A site that mixes charged helices with an exposed loop poses a problem of solvation. Arginines and carboxylates are costly to strip of water unless they receive new polar partners, whereas nonpolar side chains nearby gain from being covered. The target here, a cytosolic protein from Hydrogenibacillus (possibly a single domain of it), presented such a surface to an antibody Fv.

Target sequence: MRRLETAADVRALLRRFGAIFYTGDPLGEIELMREELRELFQAGLIDRETLRAALEALRRREADLIADRDEER

Starting Fv: VH: QVQLQESGAELVRPGASVKLSCKASGYNITNNYANWVKQRPGQGLEWIGNILSGDGDINYNQKFKDKATLTVDKSSNTAYIQLSSPTSEDSAVYYCTRDTTKGSYWGQGTTLTVSA VL: DIQLTQSPALMSASPGEKVTMTCSASSSVRVDYWYQQKPRSSPKPWIYLTSNLASGVPARFSGSGSGTSYSLTISSMEAEDAATYYCQQLQRYPSTFGGGTKLELK

The predicted pose of the binder on its target:
Amino acid sequence: MRRLETAADVRALLRRFGAIFYTGDPLGEIELMREELRELFQAGLIDRETLRAALEALRRREADLIADRDEER
Amino acid sequence: QVQLQESGAELVRPGASVKLSCKASGYNITNNYANWVKQRPGQGLEWIGNILSGDGDINYNQKFKDKATLTVDKSSNTAYIQLSSPTSEDSAVYYCTRDTTKGSYWGQGTTLTVSA
Amino acid sequence: DIQLTQSPALMSASPGEKVTMTCSASSSVRVDYWYQQKPRSSPKPWIYLTSNLASGVPARFSGSGSGTSYSLTISSMEAEDAATYYCQQLQRYPSTFGGGTKLELK
């Protein structure tokens, strides 16, 4: 099981399951990634510890993106 | 305000690697996709690829996978495209862009001419 | 790859005429952007998310569509509208552009 510490790790995981997201909005893509992770967990393709680590990595990345968006204003 | 400032026109010999730059102002380039688009004289637009360096996400159009290398320098807030082994087919205007859900921003374009 | 086919490739319109051009996708996808490009200029964002006008775009322009069929309409042609228009999809890698519709003033 690969360690999931960053959003890059989560994107790599999702690509191995064929999930590719592009909307031009990295913040909006995080929500799509969360939904896919939950679906993979419900399907038994990833375990609970993997889901938790991935969601935490995405939460941290989301906070950074929100902070940058606020500073643009 | 958001701005993308591209490097100046380049004239290179075939085979001489070239690196074009796109400096972002008004936002953090590491947290936004930087796209590169090619337009040959009198022709349409081709998407080369993009990079979201904060995520480590780099995506290439397969046509350009062995031609282009995309990087970002965080300290200068600048995106780069490096073109390996240029030929006359690489002579074009190269644009950097930023897409958002409310539109896109385009650099002014860099004209690359590869001399015969 | 998603192919975007723009039709017609070339068209003319007199001032005041209604103009409609299309962008057809090879499979269901959202056409995210339309661009206007004049000679020796960079493409300018014109319509985003299928139907929203970019800043500064005159109200005579509109965009619509869904599935595989999208269009850009000018309700009343003006001389300044002569340009080449491109559609783009961002939904699937690689991102792709249509081949363009060149609109000339008759």

All structures and binding outcomes below were predicted computationally, not measured. Residues are numbered sequentially along each chain, not by an antibody scheme. Binder residues are marked VH or VL, and all others belong to the target. Each trial was compared with the parent sequence, the best design up to that point.

## Trial 1

VH L52V/VL Y93W reduced predicted binding. The mutations shortened an aliphatic side chain in CDR-H2 and enlarged an aromatic one in CDR-L3. Neither the starting Fv nor the variant could be placed reliably on the target, so no contacts explained the difference.

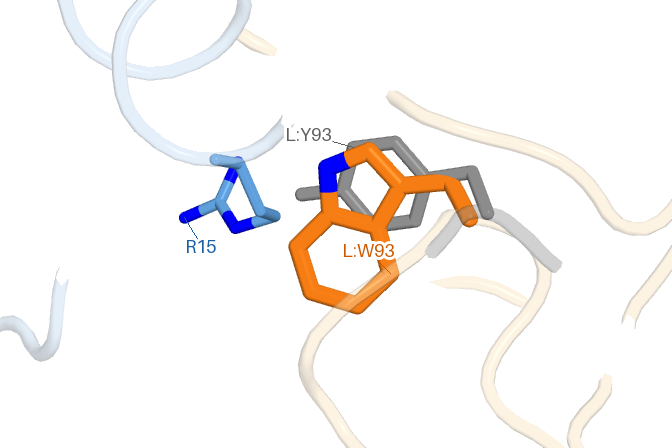
VL Y93W near target Arg15, with the old binder laid onto the new pose; the old side chain is gray, the new one orange and target residues blue. Here and below, any dashes link polar atoms that lie close in one sampled model; a bond that most other predictions lack is treated as absent in the text.

## Trial 2

With VH L52E/VH D55Y/VL Y93W, predicted affinity decreased. In effect, a negative charge moved along CDR-H2 and a tyrosine took its former place. The binding geometry remained uncertain, leaving the cause unknown, and the starting Fv was kept.

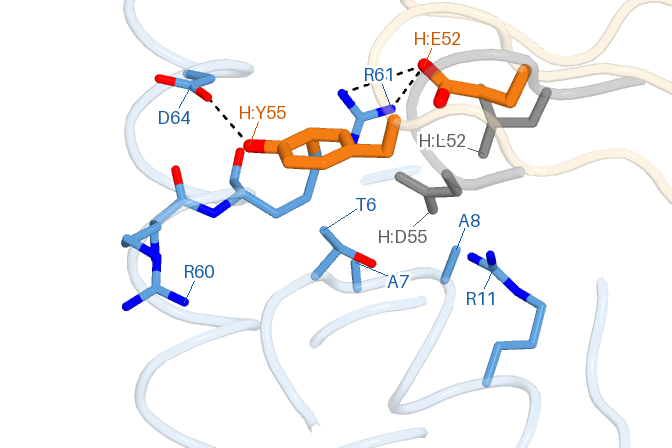
VH D55Y and L52E, with target residues including Arg11, Arg61 and Asp64.

## Trial 3

VH G103T was predicted to strengthen binding greatly and was carried forward. A well-defined complex now emerged, although VH Thr103, in CDR-H3, made no persistent contact with the target. The benefit was presumably indirect: glycine permits many backbone conformations, and a β-branched threonine may have restricted the loop to a shape suited to the site.

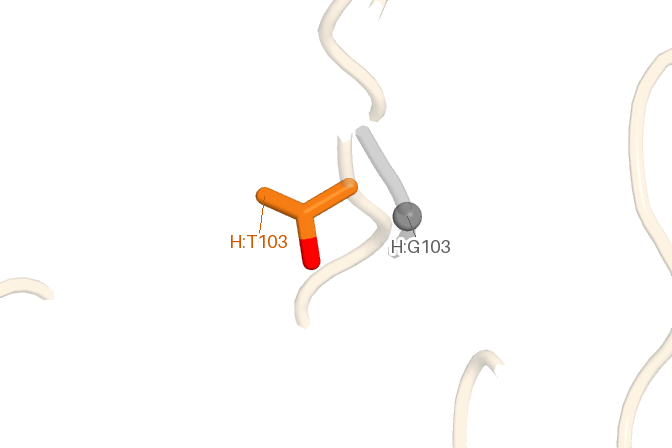
VH G103T, with no target residue close enough to be drawn.

## Trial 4

VH G26D/N50D/D55L sharply reduced predicted binding. In the parent sequence, VH Asp55 of CDR-H2 formed salt bridges with target Arg11 and Arg61, while VH Gly26 and VH Asn50 only grazed Glu72 and Tyr22, respectively. The variant had no reliable placement. Leucine cannot pair with arginine, and a new carboxylate near Glu72 could have been repelled, but these effects were not separated.

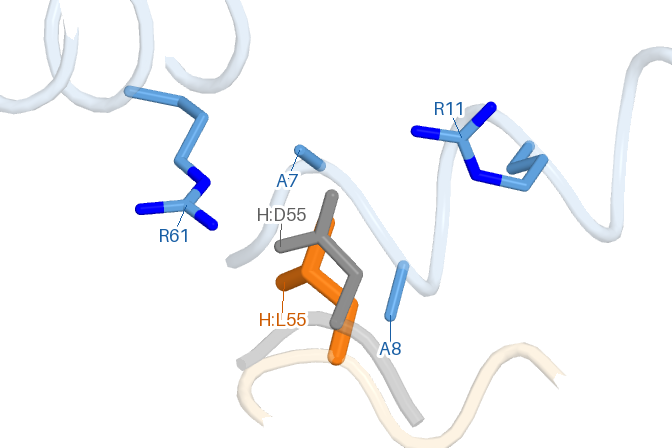
VH D55L laid onto the earlier pose, near target Arg11 and Arg61.

## Trial 5

Predicted affinity fell steeply with VH L52Y/VL Q91Y. VH Leu52 had rested against target Pro26, and VL Gln91 in CDR-L3 had shared a backbone-to-backbone hydrogen bond with Tyr22. No convincing complex remained. Because that bond did not require the glutamine side chain, crowding of the target loop by either new ring was a plausible cause.

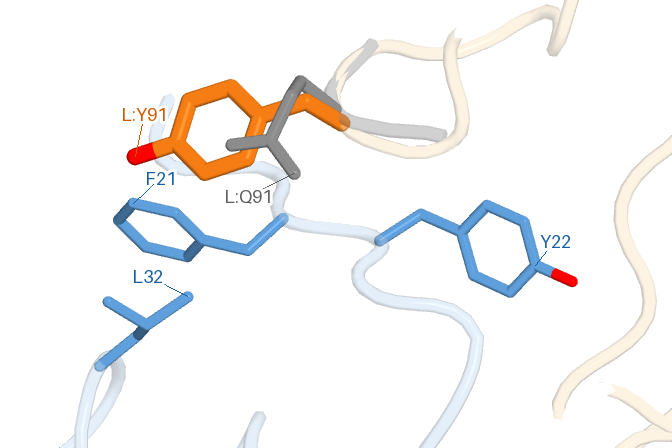
VL Q91Y laid onto the earlier pose, with target Phe21, Tyr22 and Leu32.

## Trial 6

VH Y33F/D55E/N59K was expected to reduce affinity greatly. VH Tyr33 in CDR-H1 had lain against target Pro26 and Glu29 and hydrogen-bonded to the latter, which a phenylalanine side chain cannot do. VH Glu55 kept the charge that had paired with Arg11 and Arg61 but extended its reach. VH Lys59 put a positive charge where asparagine had hydrogen-bonded to Arg15. Any of these might explain why the complex became ill-defined.

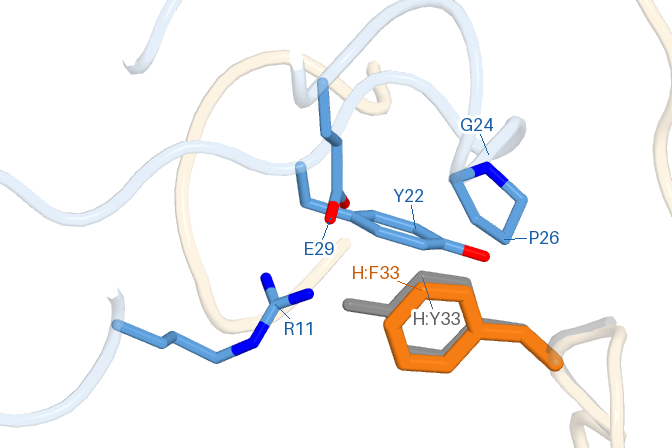
VH Y33F laid onto the earlier pose, near target Tyr22, Pro26 and Glu29.

## Trial 7

VH N28T/VL L90G was predicted to weaken binding substantially. VH Asn28 had hydrogen-bonded to target Asp68, and VL Leu90 had covered Tyr22 and Thr23. The variant could not be positioned with confidence. Glycine offers no side chain to cover the loop, and threonine may have been too short to reach Asp68.

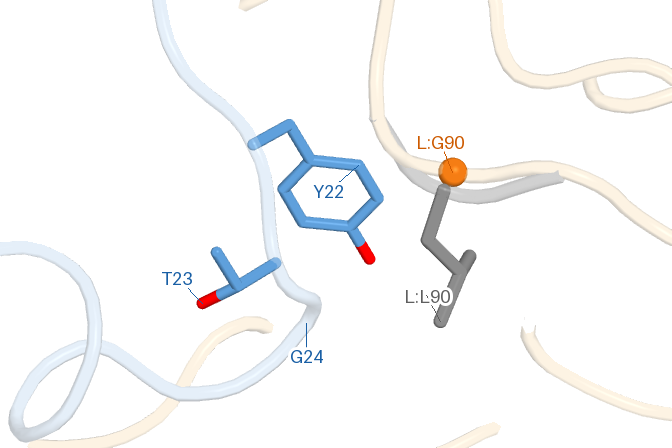
VL L90G laid onto the earlier pose, beside target Tyr22, Thr23 and Gly24.

## Trial 8

VH G56D/D57Q improved predicted binding, and both CDR-H2 mutations entered the parent sequence. VH Gly56 had lacked a lasting contact, whereas the new aspartate lay against target Ala8. VH Gln57 still leaned on Arg11 but gave up its predecessor's salt bridges to Arg11 and Arg15.

Elsewhere, VH Asn28 lost its hydrogen bond to Asp68 and VL Leu90 its contact with Thr23, while VH Arg98 no longer sat close to the like-charged Arg69. The added packing and relief of repulsion may have outweighed the losses. Salt bridges alone were evidently a poor guide to the outcome.

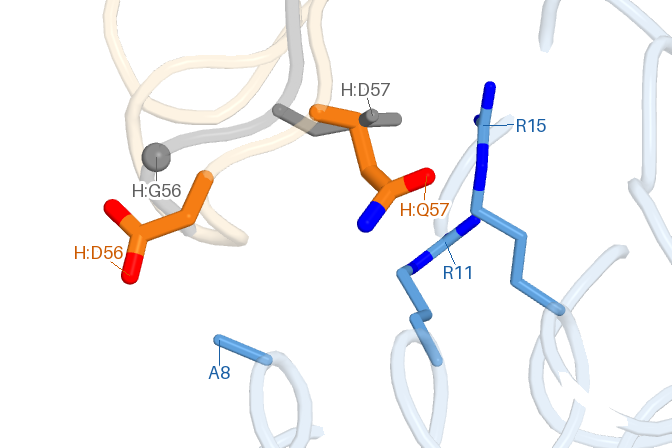
VH G56D/D57Q with target Ala8, Arg11 and Arg15.

## Trial 9

VH D55L/T100E caused a large decrease in predicted affinity. VH Asp55 had again been paired with target Arg11 and Arg61, while VH Thr100 in CDR-H3 had only brushed Gly24. As in trial 4, a variant with VH Leu55 had no dependable binding geometry. Lost charge pairing was a likely contributor, although the added glutamate could also have mattered.

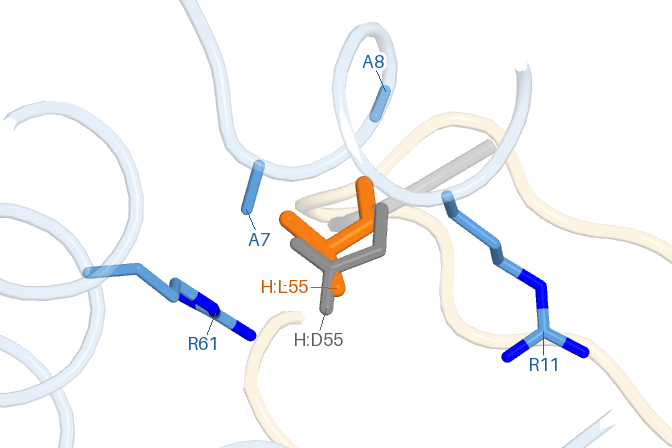
VH D55L with target Ala7, Ala8, Arg11 and Arg61.

## Trial 10

Predicted binding was much reduced by VH Y33Q/N59Q. VH Tyr33 had hydrogen-bonded to target Arg11 and Glu29 while lying across Gly24, Pro26 and Glu29. The variant docked differently, with VH Gln33 bonding to the Phe21 backbone. VH position 59, formerly in light contact with Arg15, now skimmed Ala19 and Ile20 as well. The shift suggested that the tyrosine had helped set the orientation of the Fv.

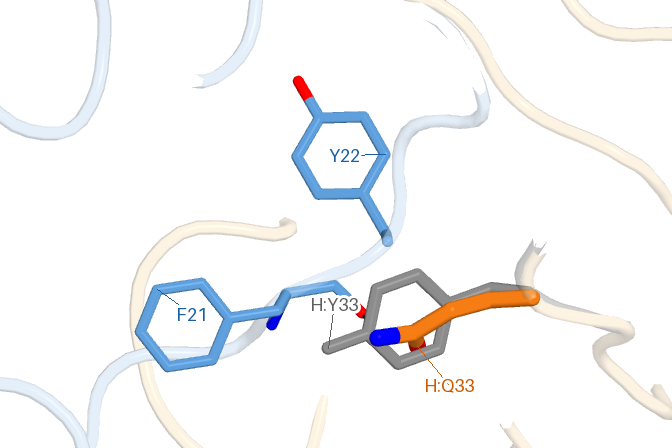
VH Y33Q near target Phe21 and Tyr22, with the old binder laid onto the new pose.

## Trial 11

VH N28Q/VH T100P/VL D32S was expected to enhance affinity greatly, and this variant became the parent sequence. Where VH Asn28 had scarcely reached target Asp68, glutamine packed against it and made a hydrogen bond involving the backbone. VH Pro100 touched Gly24 and Asp25 only lightly, and VL position 32 in CDR-L1 had no consistent contact before or after.

Other contacts shifted too. Framework residue VH Val2 met Glu72, VH Thr30 gained a backbone hydrogen bond with Arg61, and VH Asn50 bonded to Tyr22, although VH Tyr33 lost its bond to Arg11. Proline may have stiffened CDR-H3 and helped the interface settle, but no mutation could be credited individually.

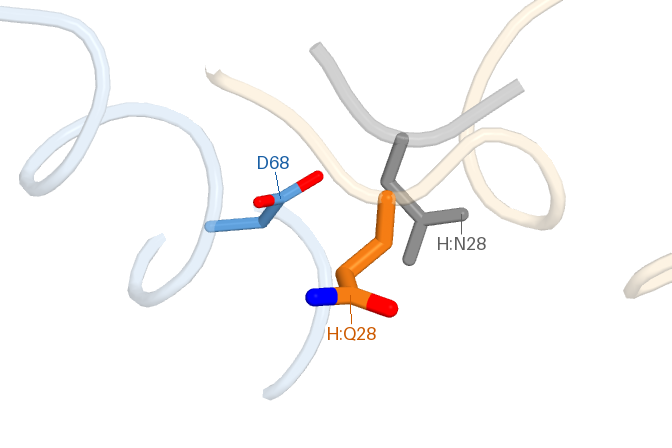
VH N28Q beside target Asp68.

## Trial 12

With VH R98K/VL L90Y, predicted affinity decreased markedly. VH Arg98 in CDR-H3 had formed a salt bridge with target Glu72; lysine, despite its equal charge, found no stable partner. VL Tyr90 lay on Thr23 and Gly24, whereas leucine had covered Tyr22 and Thr23.

Target Tyr22 also lost its packing with VH Tyr33 and its hydrogen bonds to VH Asn50 and VH Asp99. New contacts of VH Pro100 with Gly24 and VH Thr103 with Glu72 apparently did not compensate.

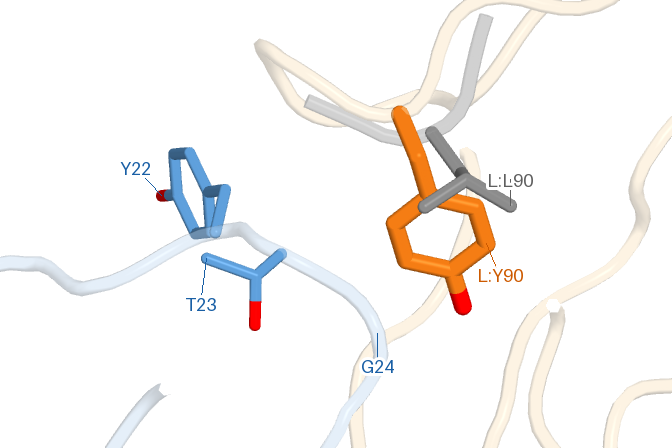
VL L90Y with target Tyr22, Thr23 and Gly24.

## Trial 13

VH Y33S/VH D56G/VL Y93F was predicted to weaken binding severely. Serine removed the ring that had spanned target Tyr22, Gly24, Pro26 and Glu29, and glycine removed the side chain beside Ala8. VL Tyr93, which had contacted Ile20 and Tyr22, lost only its hydroxyl. No clear binding mode survived. The truncation at VH position 33 was the most drastic change, though it was not tested alone.

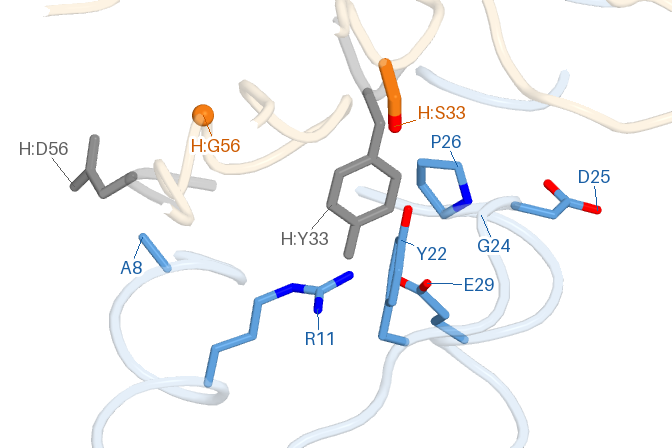
VH Y33S/D56G laid onto the earlier pose, with target residues including Ala8, Tyr22, Pro26 and Glu29.

## Trial 14

VH Q57D/VL L90P/VL Q91H greatly reduced predicted binding. VH Gln57 had contacted target Arg11 and hydrogen-bonded to Arg15, VL Leu90 had covered Tyr22 and Thr23, and VL Gln91 had just reached Tyr22. The variant's placement was uncertain. Since VH Asp57 had been compatible with a defined complex earlier, suspicion fell more on CDR-L3, where proline could have distorted the backbone.

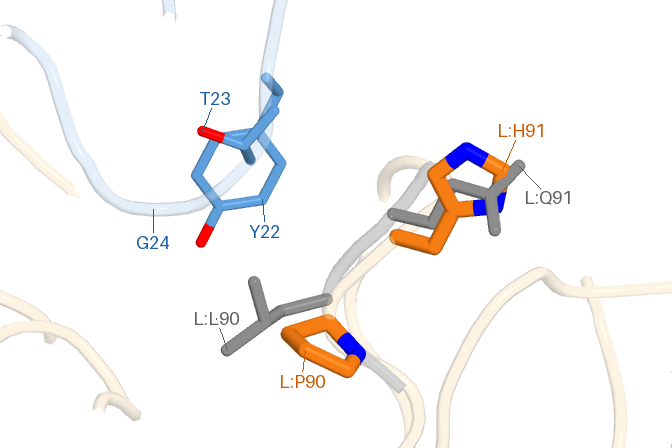
VL L90P/Q91H laid onto the earlier pose, near target Tyr22, Thr23 and Gly24.

## Trial 15

Predicted affinity dropped sharply with VH D55E/R98G/D99E. Glycine removed the side chain paired with target Glu72. The other mutations lengthened VH Asp55, the partner of Arg11 and Arg61, and VH Asp99, which had hydrogen-bonded to Tyr22 and lain against it and Gly24. No reliable complex was obtained, perhaps because of the missing salt bridge, displaced carboxylates or both.

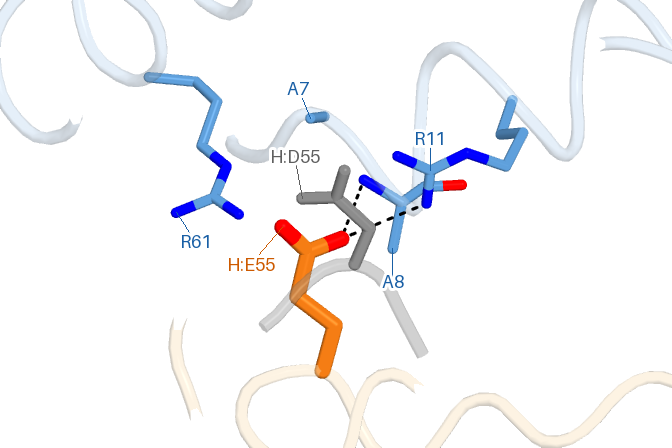
VH D55E near target Ala7, Ala8, Arg11 and Arg61.

## Trial 16

VH N31T was expected to reduce affinity greatly. VH Asn31 in CDR-H1 had hydrogen-bonded to target Arg61 and Asp68 while resting on Leu65, and this mutation alone left the complex undefined. An amide can accept a hydrogen bond from arginine while donating one to aspartate. The shorter, branched threonine probably could not span the same partners.

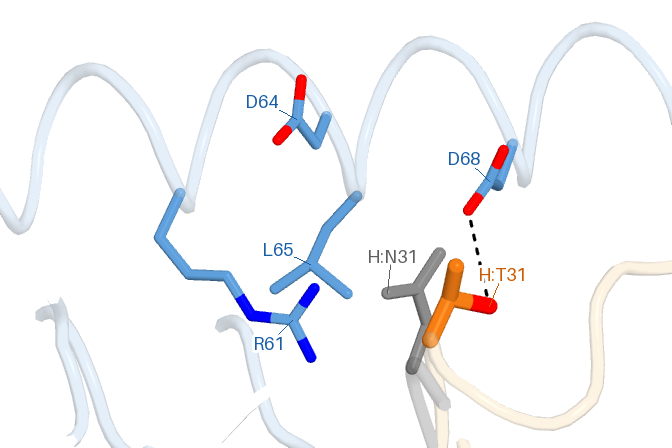
VH N31T with target Arg61, Asp64, Leu65 and Asp68.

## Trial 17

VH N31Y/N50F/P100N strongly reduced predicted binding. Aromatic rings replaced the amides that had linked VH position 31 to target Arg61 and Asp68 and VH position 50 to Tyr22, and the proline near Gly24 and Asp25 was lost. The variant had no trustworthy placement. This agreed with a need for a compact amide at VH position 31, although the other mutations may have contributed.

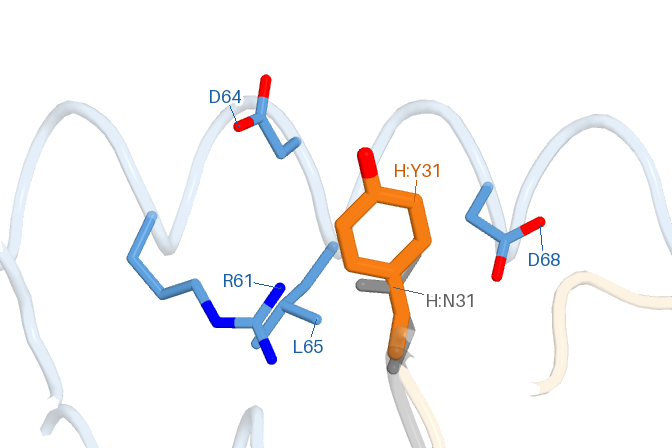
VH N31Y laid onto the earlier pose, near target Arg61, Leu65 and Asp68.

## Trial 18

VH G54S was predicted to weaken binding greatly. This CDR-H2 glycine had made only glancing contact with target Arg61, and serine formed a hydrogen bond to it. However, the backbone bonds of VH Thr30 with Arg61 and VH Gln28 with Asp68 disappeared. VH Thr101 also left Arg69, while the like-charged VH Arg98 came close to that residue. The local gain seemed to come at the expense of the fit along the helix.

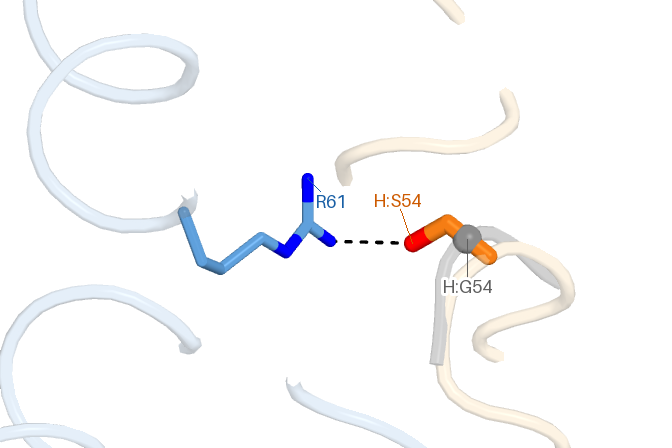
VH G54S beside target Arg61.

## The resulting design

The best design was that of trial 11. It carried VH N28Q/G56D/D57Q/T100P/G103T and VL D32S, and its predicted binding was far better than that of the starting Fv.

Final Fv: VH: QVQLQESGAELVRPGASVKLSCKASGYQITNNYANWVKQRPGQGLEWIGNILSGDDQINYNQKFKDKATLTVDKSSNTAYIQLSSPTSEDSAVYYCTRDPTKTSYWGQGTTLTVSA VL: DIQLTQSPALMSASPGEKVTMTCSASSSVRVSYWYQQKPRSSPKPWIYLTSNLASGVPARFSGSGSGTSYSLTISSMEAEDAATYYCQQLQRYPSTFGGGTKLELK

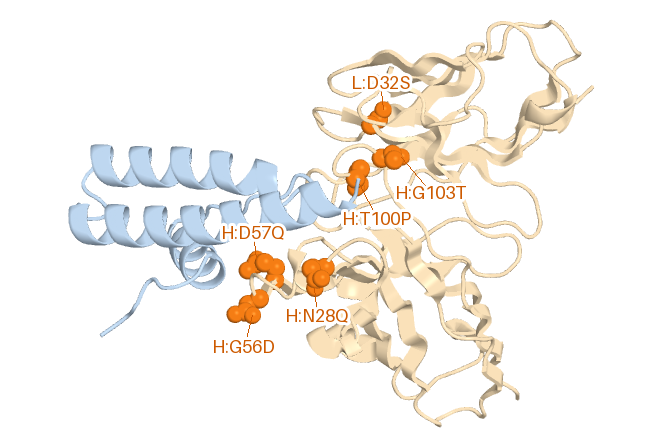
The whole final complex, with the target pale blue, the binder pale orange and side chains that differ from the start as orange spheres.

Along the target's helices, the predictions favored closely fitted polar groups: VH Asp55 paired with Arg11 and Arg61, VH Asn31 bridging Arg61 and Asp68, VH Gln28 against Asp68, and VH Arg98 paired with Glu72. VH Asp56 and VH Gln57 were favored as a pair beside Ala8, Arg11 and Arg15.

At the target's loop, they favored nonpolar cover together with hydrogen bonding. VH Tyr33, VL Leu90 and VL Tyr93 surrounded Tyr22, while VH Asn50 and VH Asp99 supplied its polar partners. VH Tyr33 also covered Pro26 and bonded to Glu29. Away from direct contact, threonine at VH position 103 was the only substitution shown to improve predicted binding by itself.

The clearest changes to avoid were threonine at VH position 31 and serine at VH position 54, each tested alone. Every variant that replaced VH Tyr33, VH Leu52, VH Asp55, VH Arg98, VL Leu90 or VL Tyr93 also had lower predicted affinity, though always alongside other mutations. Overall, the predictions favored preserving side-chain length and shape at these positions, and neither conserving a charge nor adding a hydrogen bond guaranteed a good fit.